A helical minibinder against a Salinispira pacifica protein

The starting design was a three-helix minibinder of 75 residues. It sat against the AMP-activated protein kinase glycogen-binding domain-containing protein of Salinispira pacifica, around a helix near that target's N-terminus.

Target: MQFFGNVHADDLARHLFIAGLDEAQAPVYHSPSDSLVFTYENNLQRHQPRYVGVAFEHEQFSRIHEMQYFDTRNAQGELESRVYFLFLQVDREIEDLESIRYRYVIDGIWTEDPRNPESRRKLSGRKISVVQLPEQRQIRPRSPVVLEASSGRSRVVRFIYKGEPGQSIYLAGSFNNWDPFMYRLEEHPRDPGNYEIELRLLPGEYHYSYYYKGRAIQDPLNIQSSYDIDGSVYSYFSIDS

Starting design: MEELSPEQEARYRKIAKRLSEYMMDPEYADESPEELLDKVMEEYRENPEEYPNDPDELDKLEKYIRRLFESFERR

Structure prediction before any mutation:
Amino acid sequence: MQFFGNVHADDLARHLFIAGLDEAQAPVYHSPSDSLVFTYENNLQRHQPRYVGVAFEHEQFSRIHEMQYFDTRNAQGELESRVYFLFLQVDREIEDLESIRYRYVIDGIWTEDPRNPESRRKLSGRKISVVQLPEQRQIRPRSPVVLEASSGRSRVVRFIYKGEPGQSIYLAGSFNNWDPFMYRLEEHPRDPGNYEIELRLLPGEYHYSYYYKGRAIQDPLNIQSSYDIDGSVYSYFSIDS
Amino acid sequence: MEELSPEQEARYRKIAKRLSEYMMDPEYADESPEELLDKVMEEYRENPEEYPNDPDELDKLEKYIRRLFESFERR
């Protein structure tokens, strides 16, 4: 069944999670995207804020991250709910923290999360909301994998695709002028349906897609994406110097 | 296809919520979204009074999901 065949699994999971919320809640770990999800909701009977953001202690509260929002409307088109949200990817900067400490910023006013009872009080007397990172995250396959190089400036990058056994899957991207016939992934001989290819790439930023029967497929194991002017979506990654 | 009624939207939102719960559950981490959708649809077919069998149900659900992606990707 290919009902979701052209939809990136991480994007699907994020959209479904937000659309399914009854209300804003304390932050939770969202395993499909390896992210913490922050949500905020204002009372619709009061003035709606012009700006909702979140700021973090590990950034010394120096940056306010503007939150996106999702609206639900009734049959008359009237606003029924507005939930602000942000997915904070658990990356190398935060993965070793036991907890994330944060505050919301609502039209310039800094406040604790009203839906999260867990907080800590600073010496200044201000409350800071707290969410725990899971001690053990379920390891999900990720693609591409940038392998450590023992010498030189290039890195070996492993691209992984999971699909039906016996398929011809190709890789194209900014690194090969988008030629969809140059790089064919190899199916693992002891793991049918598991395809991979390794390329040597210099540090930089790259965009790519897989190709099957002439159709571009966003990398399902890569949570990062980028949009083209025509609305096309490509997978994205970078290699640090 | 016609716009979804409020009852259809509520039903598909409920399906979306259940599917999201499966996708977050470590027990089902190895299952594809389509396998999980099959589980959700089977659960709802076991309750026909609450979720009547609609022959166009999958097409309508697809329309709902496509609309979700449009709402998030717009600025």
């Amino acid at each position: 069944m290919q009902f979701f065949g052209n939809v990136h699994a991480d994007d699907l999971a994020r959209h479904l999670f937000i659309a399914g919320l009854d209300e804003a809640q304390a932050p939770v770990y969202h395993s499909p995207s390896d992210s913490l999800v922050f949500t905020y909701e204002n009372n619709l009977q009061r003035h709606q804020p012009r700006y909702v953001g979140v700021a973090f202690e590990h950034e010394q509260f120096s940056r306010i991250h503007e939150m996106q929002y999702f609206d639900t409307r009734n049959a008359q088109g009237e606003l029924e709910s507005r939930v602000y949200f942000l997915f904070l990817q658990v990356d190398r900067e935060i993965e070793d923290l036991e907890s994330i400490r944060y505050r919301y910023v609502i039209d310039g006013i800094w406040t604790e999360d009203p839906r999260n009872p867990e907080s800590r009080r600073k010496l200044s007397g201000r409350k800071i909301s707290v969410v725990q990172l899971p001690e053990q995250r379920q390891i999900r396959p990720r693609s591409p994998v940038v392998l450590e190089a023992s010498s030189g400036r290039s890195r070996v990058v492993r691209f992984i695709y999971k699909g039906e056994p016996g398929q011809s899957i190709y890789l194209a991207g900014s690194f090969n002028n988008w030629d969809p016939f140059m790089y064919r992934l190899e199916e693992h001989p002891r793991d049918p349906g598991n395809y991979e290819i390794e390329l040597r790439l210099l540090p930089g930023e790259y965009h790519y897609s897989y190709y099957y029967k002439g159709r571009a497929i966003q990398d399902p194991l890569n949570i990062q994406s980028s949009y083209d002017i025509d609305g096309s979506v490509y997978s994205y990654f970078s290699i640090d110097s | 296809m016609e716009e979804l009624s409020p009852e259809q939207e509520a039903r598909y939102r409920k399906i979306a919520k259940r599917l999201s719960e499966y996708m977050m559950d470590p027990e089902y981490a190895d299952e594809s979204p389509e396998e999980l959708l099959d589980k959700v649809m089977e659960e709802y077919r076991e309750n026909p009074e609450e979720y009547p069998n609609d022959p166009d149900e999958l097409d309508k659900l697809e329309k709902y999901i496509r609309r979700l992606f449009e709402s998030f990707e717009r600025r």

Binder helix 1 laid L19, S20, M23 and M24 along the target's A13, L16 and F17, while binder K17 formed a salt bridge with target D22. Helices 2 and 3 covered the target's F3, F4, L12 and H15. All structures and binding outcomes described here were computed, and none was measured.

The first design made the change M1L at the binder's N-terminus, where methionine had no lasting target contact. The substitution was predicted to enhance affinity. Leucine made no steady contact either, but the pose shifted, bringing binder R13, A16 and M23 against target T72, A19 and L16, respectively. Any benefit was probably indirect. M1L was kept.

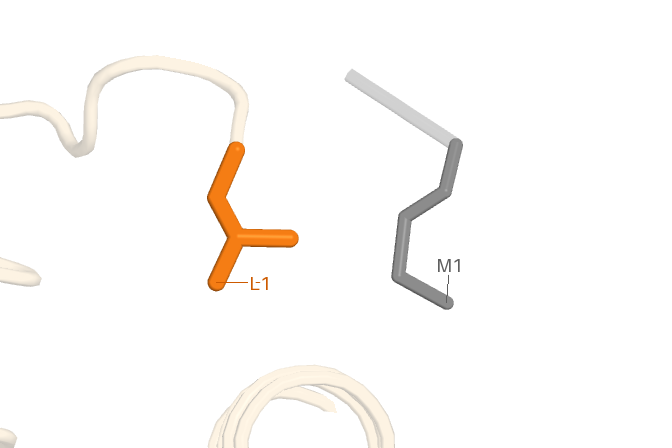
M1L, with the old binder overlaid on the new pose and no target residue near enough to draw; close-ups show old side chains gray, new ones orange and target residues blue. In every panel, a dashed line is a polar contact in that particular model; some don't hold up in repeat predictions, and the text doesn't count them.

S20A removed the hydroxyl from a helix 1 serine resting on target L16 and F17. The variant's modelled grip loosened greatly relative to the best design so far. Alanine touched only target L16, and binder M23 lost that same partner, suggesting that serine's size or polarity helped seat the helix.

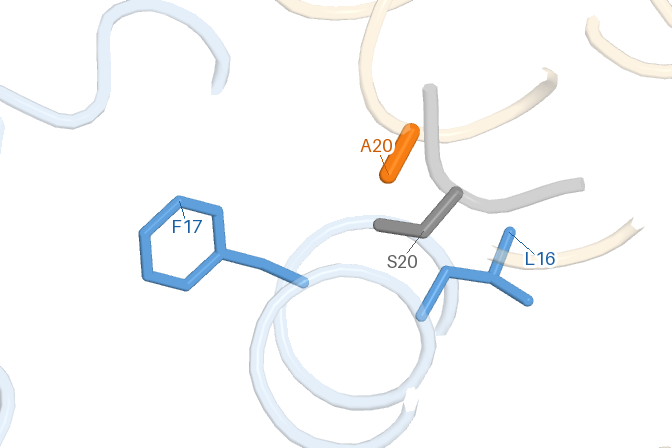
S20A beside target L16 and F17.

R13E replaced a helix 1 arginine touching target A19 and T72, and L68R a helix 3 leucine grazing target L12 and H15. With both made, binding was likely to be far poorer. No reliable pose emerged, so contacts could not explain the loss or assign it to either new charge.

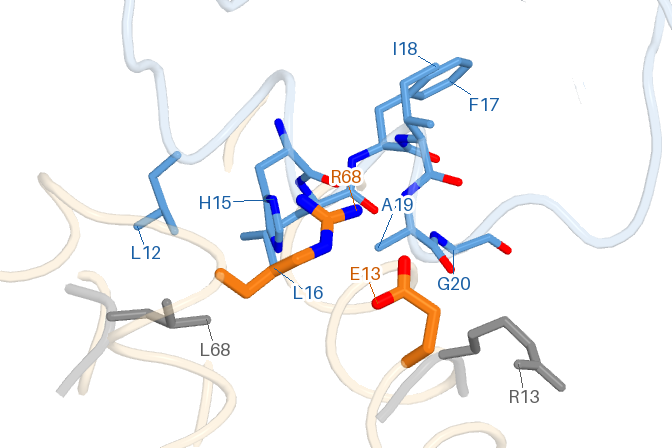
R13E and L68R, overlaid on the earlier pose, with target L12 and H15 through G20.

E73A shortened a helix 3 glutamate that had no steady partner on the target. The substitution enhanced predicted affinity. Alanine also stayed clear, while binder R75 reached target Y227 in a shifted pose. Alanine's preference for helices may have helped, though the contacts left the cause open. E73A joined M1L.

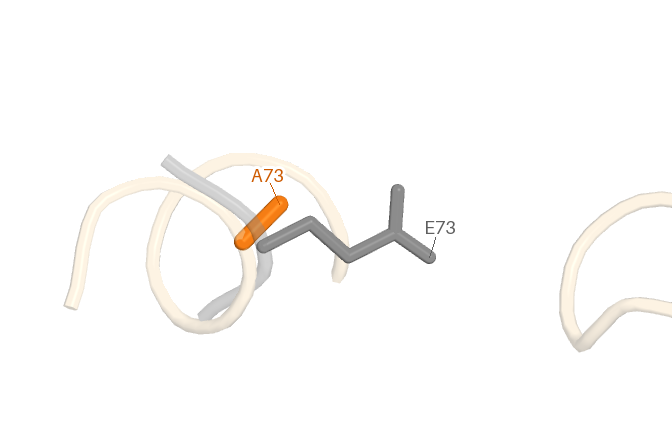
E73A, with the old binder overlaid on the new pose and no target residue near enough to draw.

M24W enlarged a helix 1 residue lying against target F17, H30 and P32. The variant's computed grip loosened. Tryptophan hydrogen-bonded to the target's A13 backbone and reached its V28, Y29, V37 and F87, but binder A16, K17 and S20 each lost a contact. The bulky ring seemingly fitted at the expense of the rest of the helix.

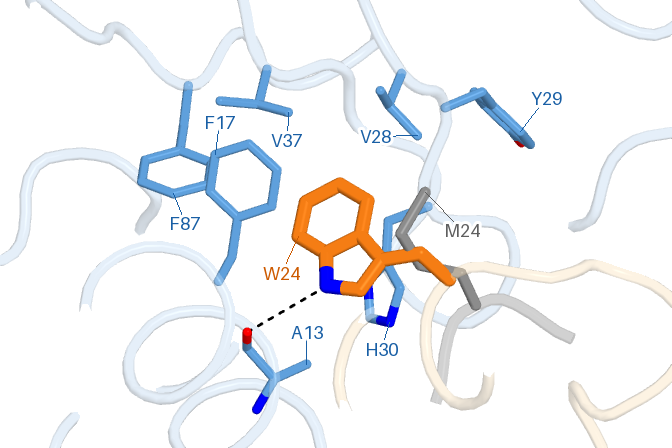
M24W among target A13, F17, V28, Y29, H30, V37 and F87.

Y12L removed a helix 1 tyrosine that hydrogen-bonded to target H15 and touched target A19. With this change, binding was expected to be comparable. Leucine held neither contact, which suggested that the hydrogen bond added little net benefit. The change was not kept.

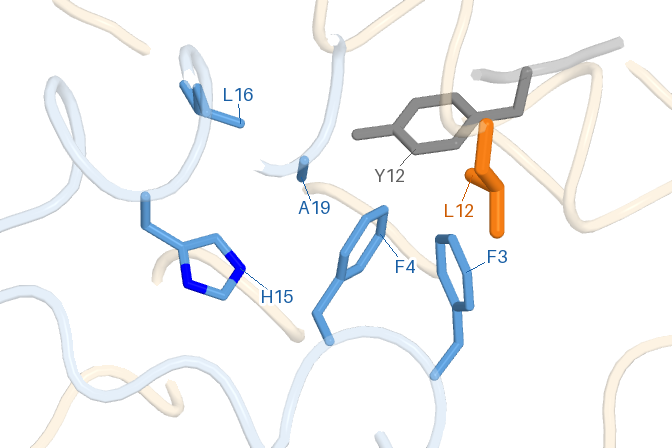
Y12L with target F3, F4, H15, L16 and A19.

The next design paired E9Q with R13E in helix 1. Binder E9 had no stable contact, whereas R13 hydrogen-bonded to the backbone of target A19 and L21. The substitutions were neutral for predicted affinity, and neither was retained. Glutamine stayed free, and glutamate only brushed target A19 and G20. This tolerance pointed toward L68R as the earlier problem, although the designs differed elsewhere too.

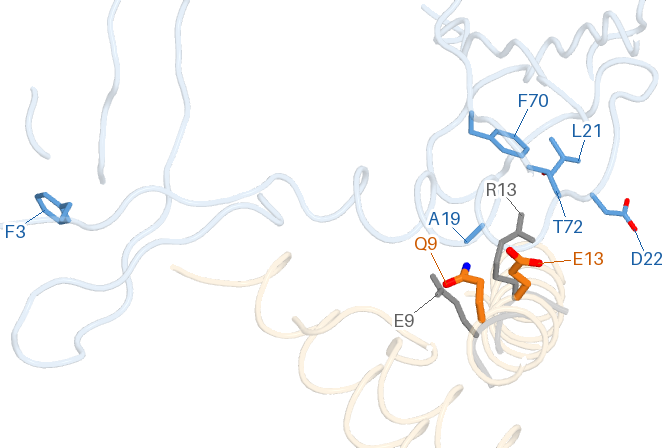
R13E and E9Q with target F3, A19, L21, D22, F70 and T72.

E9R altered the same free glutamate, together with M23F at a helix 1 methionine touching target A13. The modelled grip neither tightened nor loosened. Arginine found no partner, while phenylalanine spread over target L12, A13 and L16, and its backbone hydrogen-bonded to target R140. Contacts lost by binder R13 and A16 may have offset these gains. Both changes were set aside.

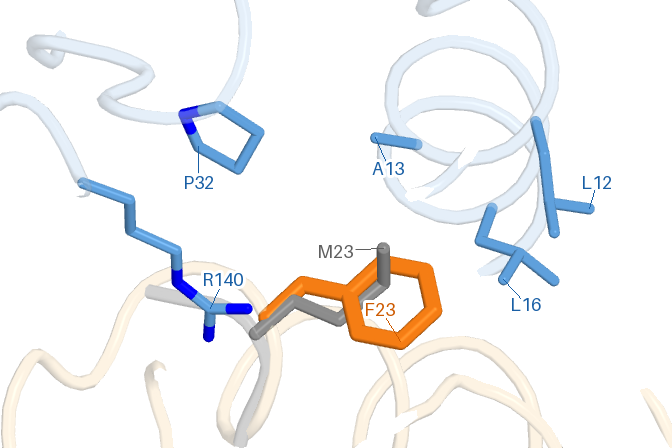
M23F with target L12, A13, L16, P32 and R140, the old binder overlaid on the new pose.

A16F enlarged a helix 1 alanine facing target L16 and A19, while F72K replaced a helix 3 ring lying on target D11, L12 and H15. With both made, binding was predicted to be much poorer. Phenylalanine kept alanine's partners, lysine lost target D11, and binder Y12 let go of target H15 and A19. Crowding at binder position 16 or lost aromatic packing at 72 could have been responsible.

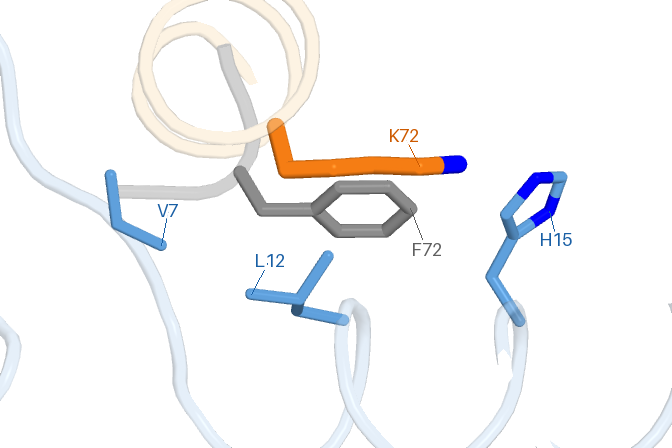
F72K with target V7, L12 and H15, the old binder overlaid on the new pose.

M24W returned alongside R75V. The methionine had touched target F17, H30 and P32, and the C-terminal arginine target Y227 and V233. The substitutions reduced computed affinity. Valine made no steady contact, while tryptophan settled as before and binder A16 and S20 again lost contacts. The resemblance to M24W alone suggested that tryptophan was the main cause.

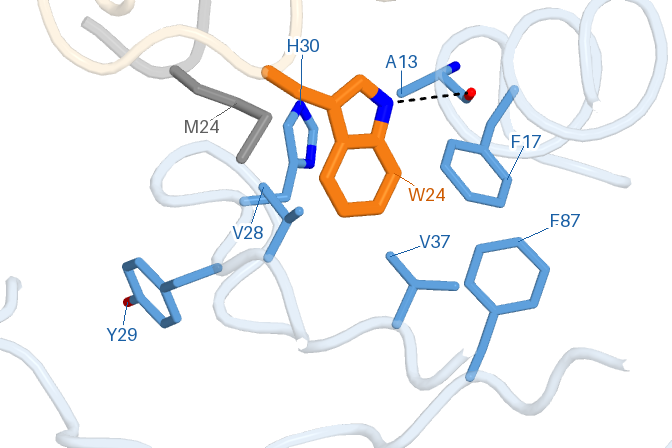
M24W with target A13, F17, V28 through H30, V37 and F87.

L19Y changed a helix 1 leucine resting on target L16, and R74S a helix 3 arginine without a steady partner. The variant's predicted grip loosened sharply. Tyrosine still met target L16 and serine stayed free, but binder Y12, S20 and P33 lost contacts as others formed. A larger, more polar ring may have unsettled the interface, though R74S could not be excluded.

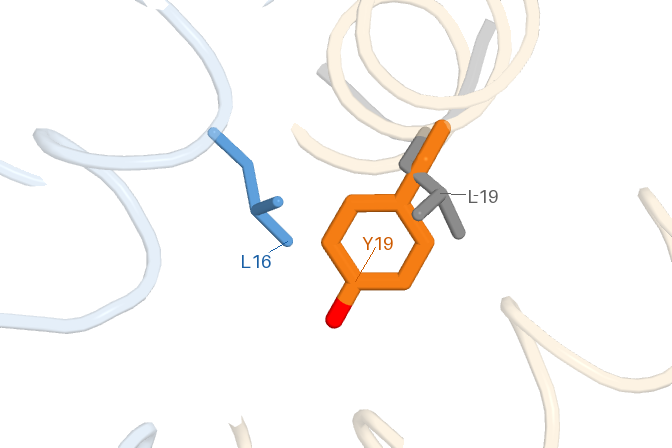
L19Y beside target L16, the old binder overlaid on the new pose.

E7K and A10V altered two early helix 1 residues, neither in steady contact with the target. With both made, binding was expected to be better. Lysine reached target A75, and valine met target N74 and A75. Binder R13 traded its earlier hydrogen bonds for one to the target's R73 backbone. Closer packing against this loop plausibly helped, though neither change was tested alone. Both entered the best design so far.

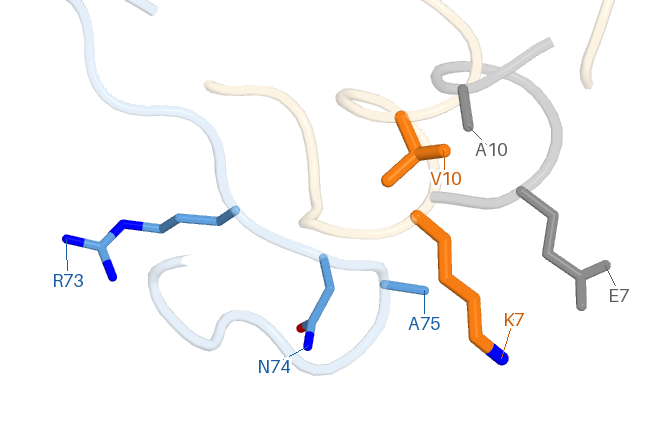
A10V and E7K beside target R73, N74 and A75.

F69Y added a hydroxyl to a helix 3 ring touching target L12. The substitution was computed to be neutral for affinity. Tyrosine kept the same contact, so the shared ring was probably what mattered. Phenylalanine stayed.

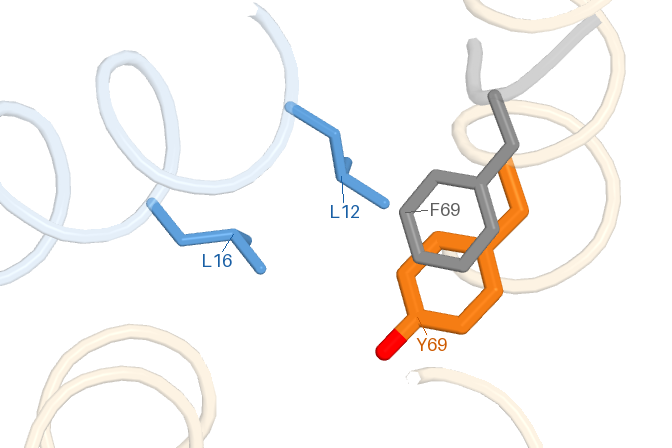
F69Y near target L12 and L16.

R13Y replaced the arginine that now touched target A19 and T72, hydrogen-bonded to the target's R73 backbone and formed a salt bridge with its E80. The modelled grip loosened greatly. Tyrosine leaned on target F70 and T72 but made neither polar interaction, and binder K7 left target A75. Since glutamate had been tolerated earlier, arginine may have become important only in the new pose, or tyrosine's bulk may have interfered.

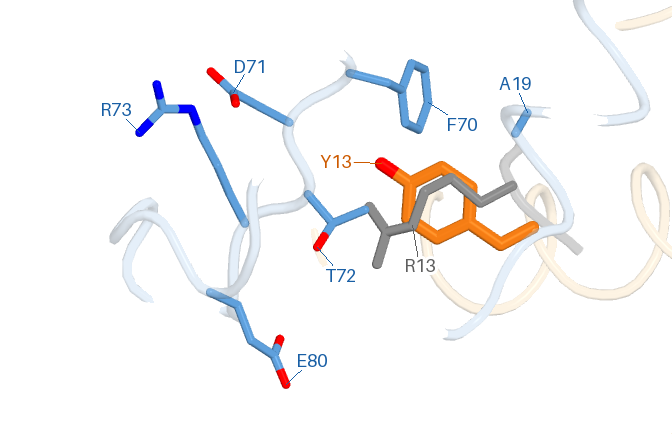
R13Y with target A19, F70 through R73, and E80.

D30E lengthened a binder loop aspartate that formed a salt bridge with target R140. With this change, predicted binding was comparable. Glutamate only skimmed that arginine, suggesting that the bridge contributed little. Aspartate stayed.

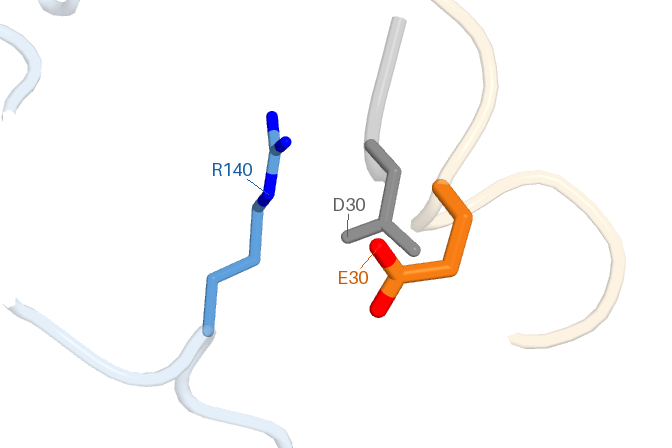
D30E beside target R140.

The best design overall carried M1L, E7K, A10V and E73A, and was predicted to bind far better than the start, with a confidently modelled interface.

Final design: LEELSPKQEVRYRKIAKRLSEYMMDPEYADESPEELLDKVMEEYRENPEEYPNDPDELDKLEKYIRRLFESFARR

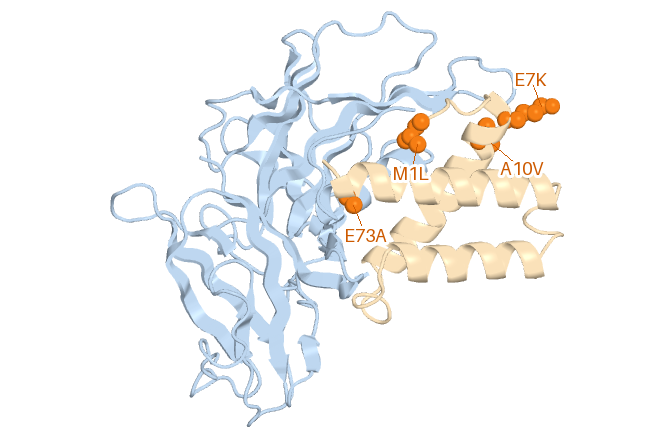
The final complex, with the target pale blue, the binder pale orange and side chains that differ from the start as orange spheres.

The predictions favored a binder whose first helix lay closely along target A13, L16, F17 and A19, using small A16 and S20 and nonaromatic, hydrophobic L19 and M24. They also favored K7 and V10 together against the target's N74 and A75 loop, with binder R13 reaching the target's R73 backbone and E80. On helix 3, rings at binder positions 69 and 72 covered target L12, and either phenylalanine or tyrosine served at 69. Leucine at binder position 1, which ended up against target F3, and alanine at 73 were preferred, while positions 12, 23 and 30 tolerated the alternatives tried.

The predictions argued against S20A, M24W and R13Y individually, and against the pairs R13E with L68R, A16F with F72K, and L19Y with R74S. Keeping the whole helix seated appeared to matter more than extending the reach of one large side chain.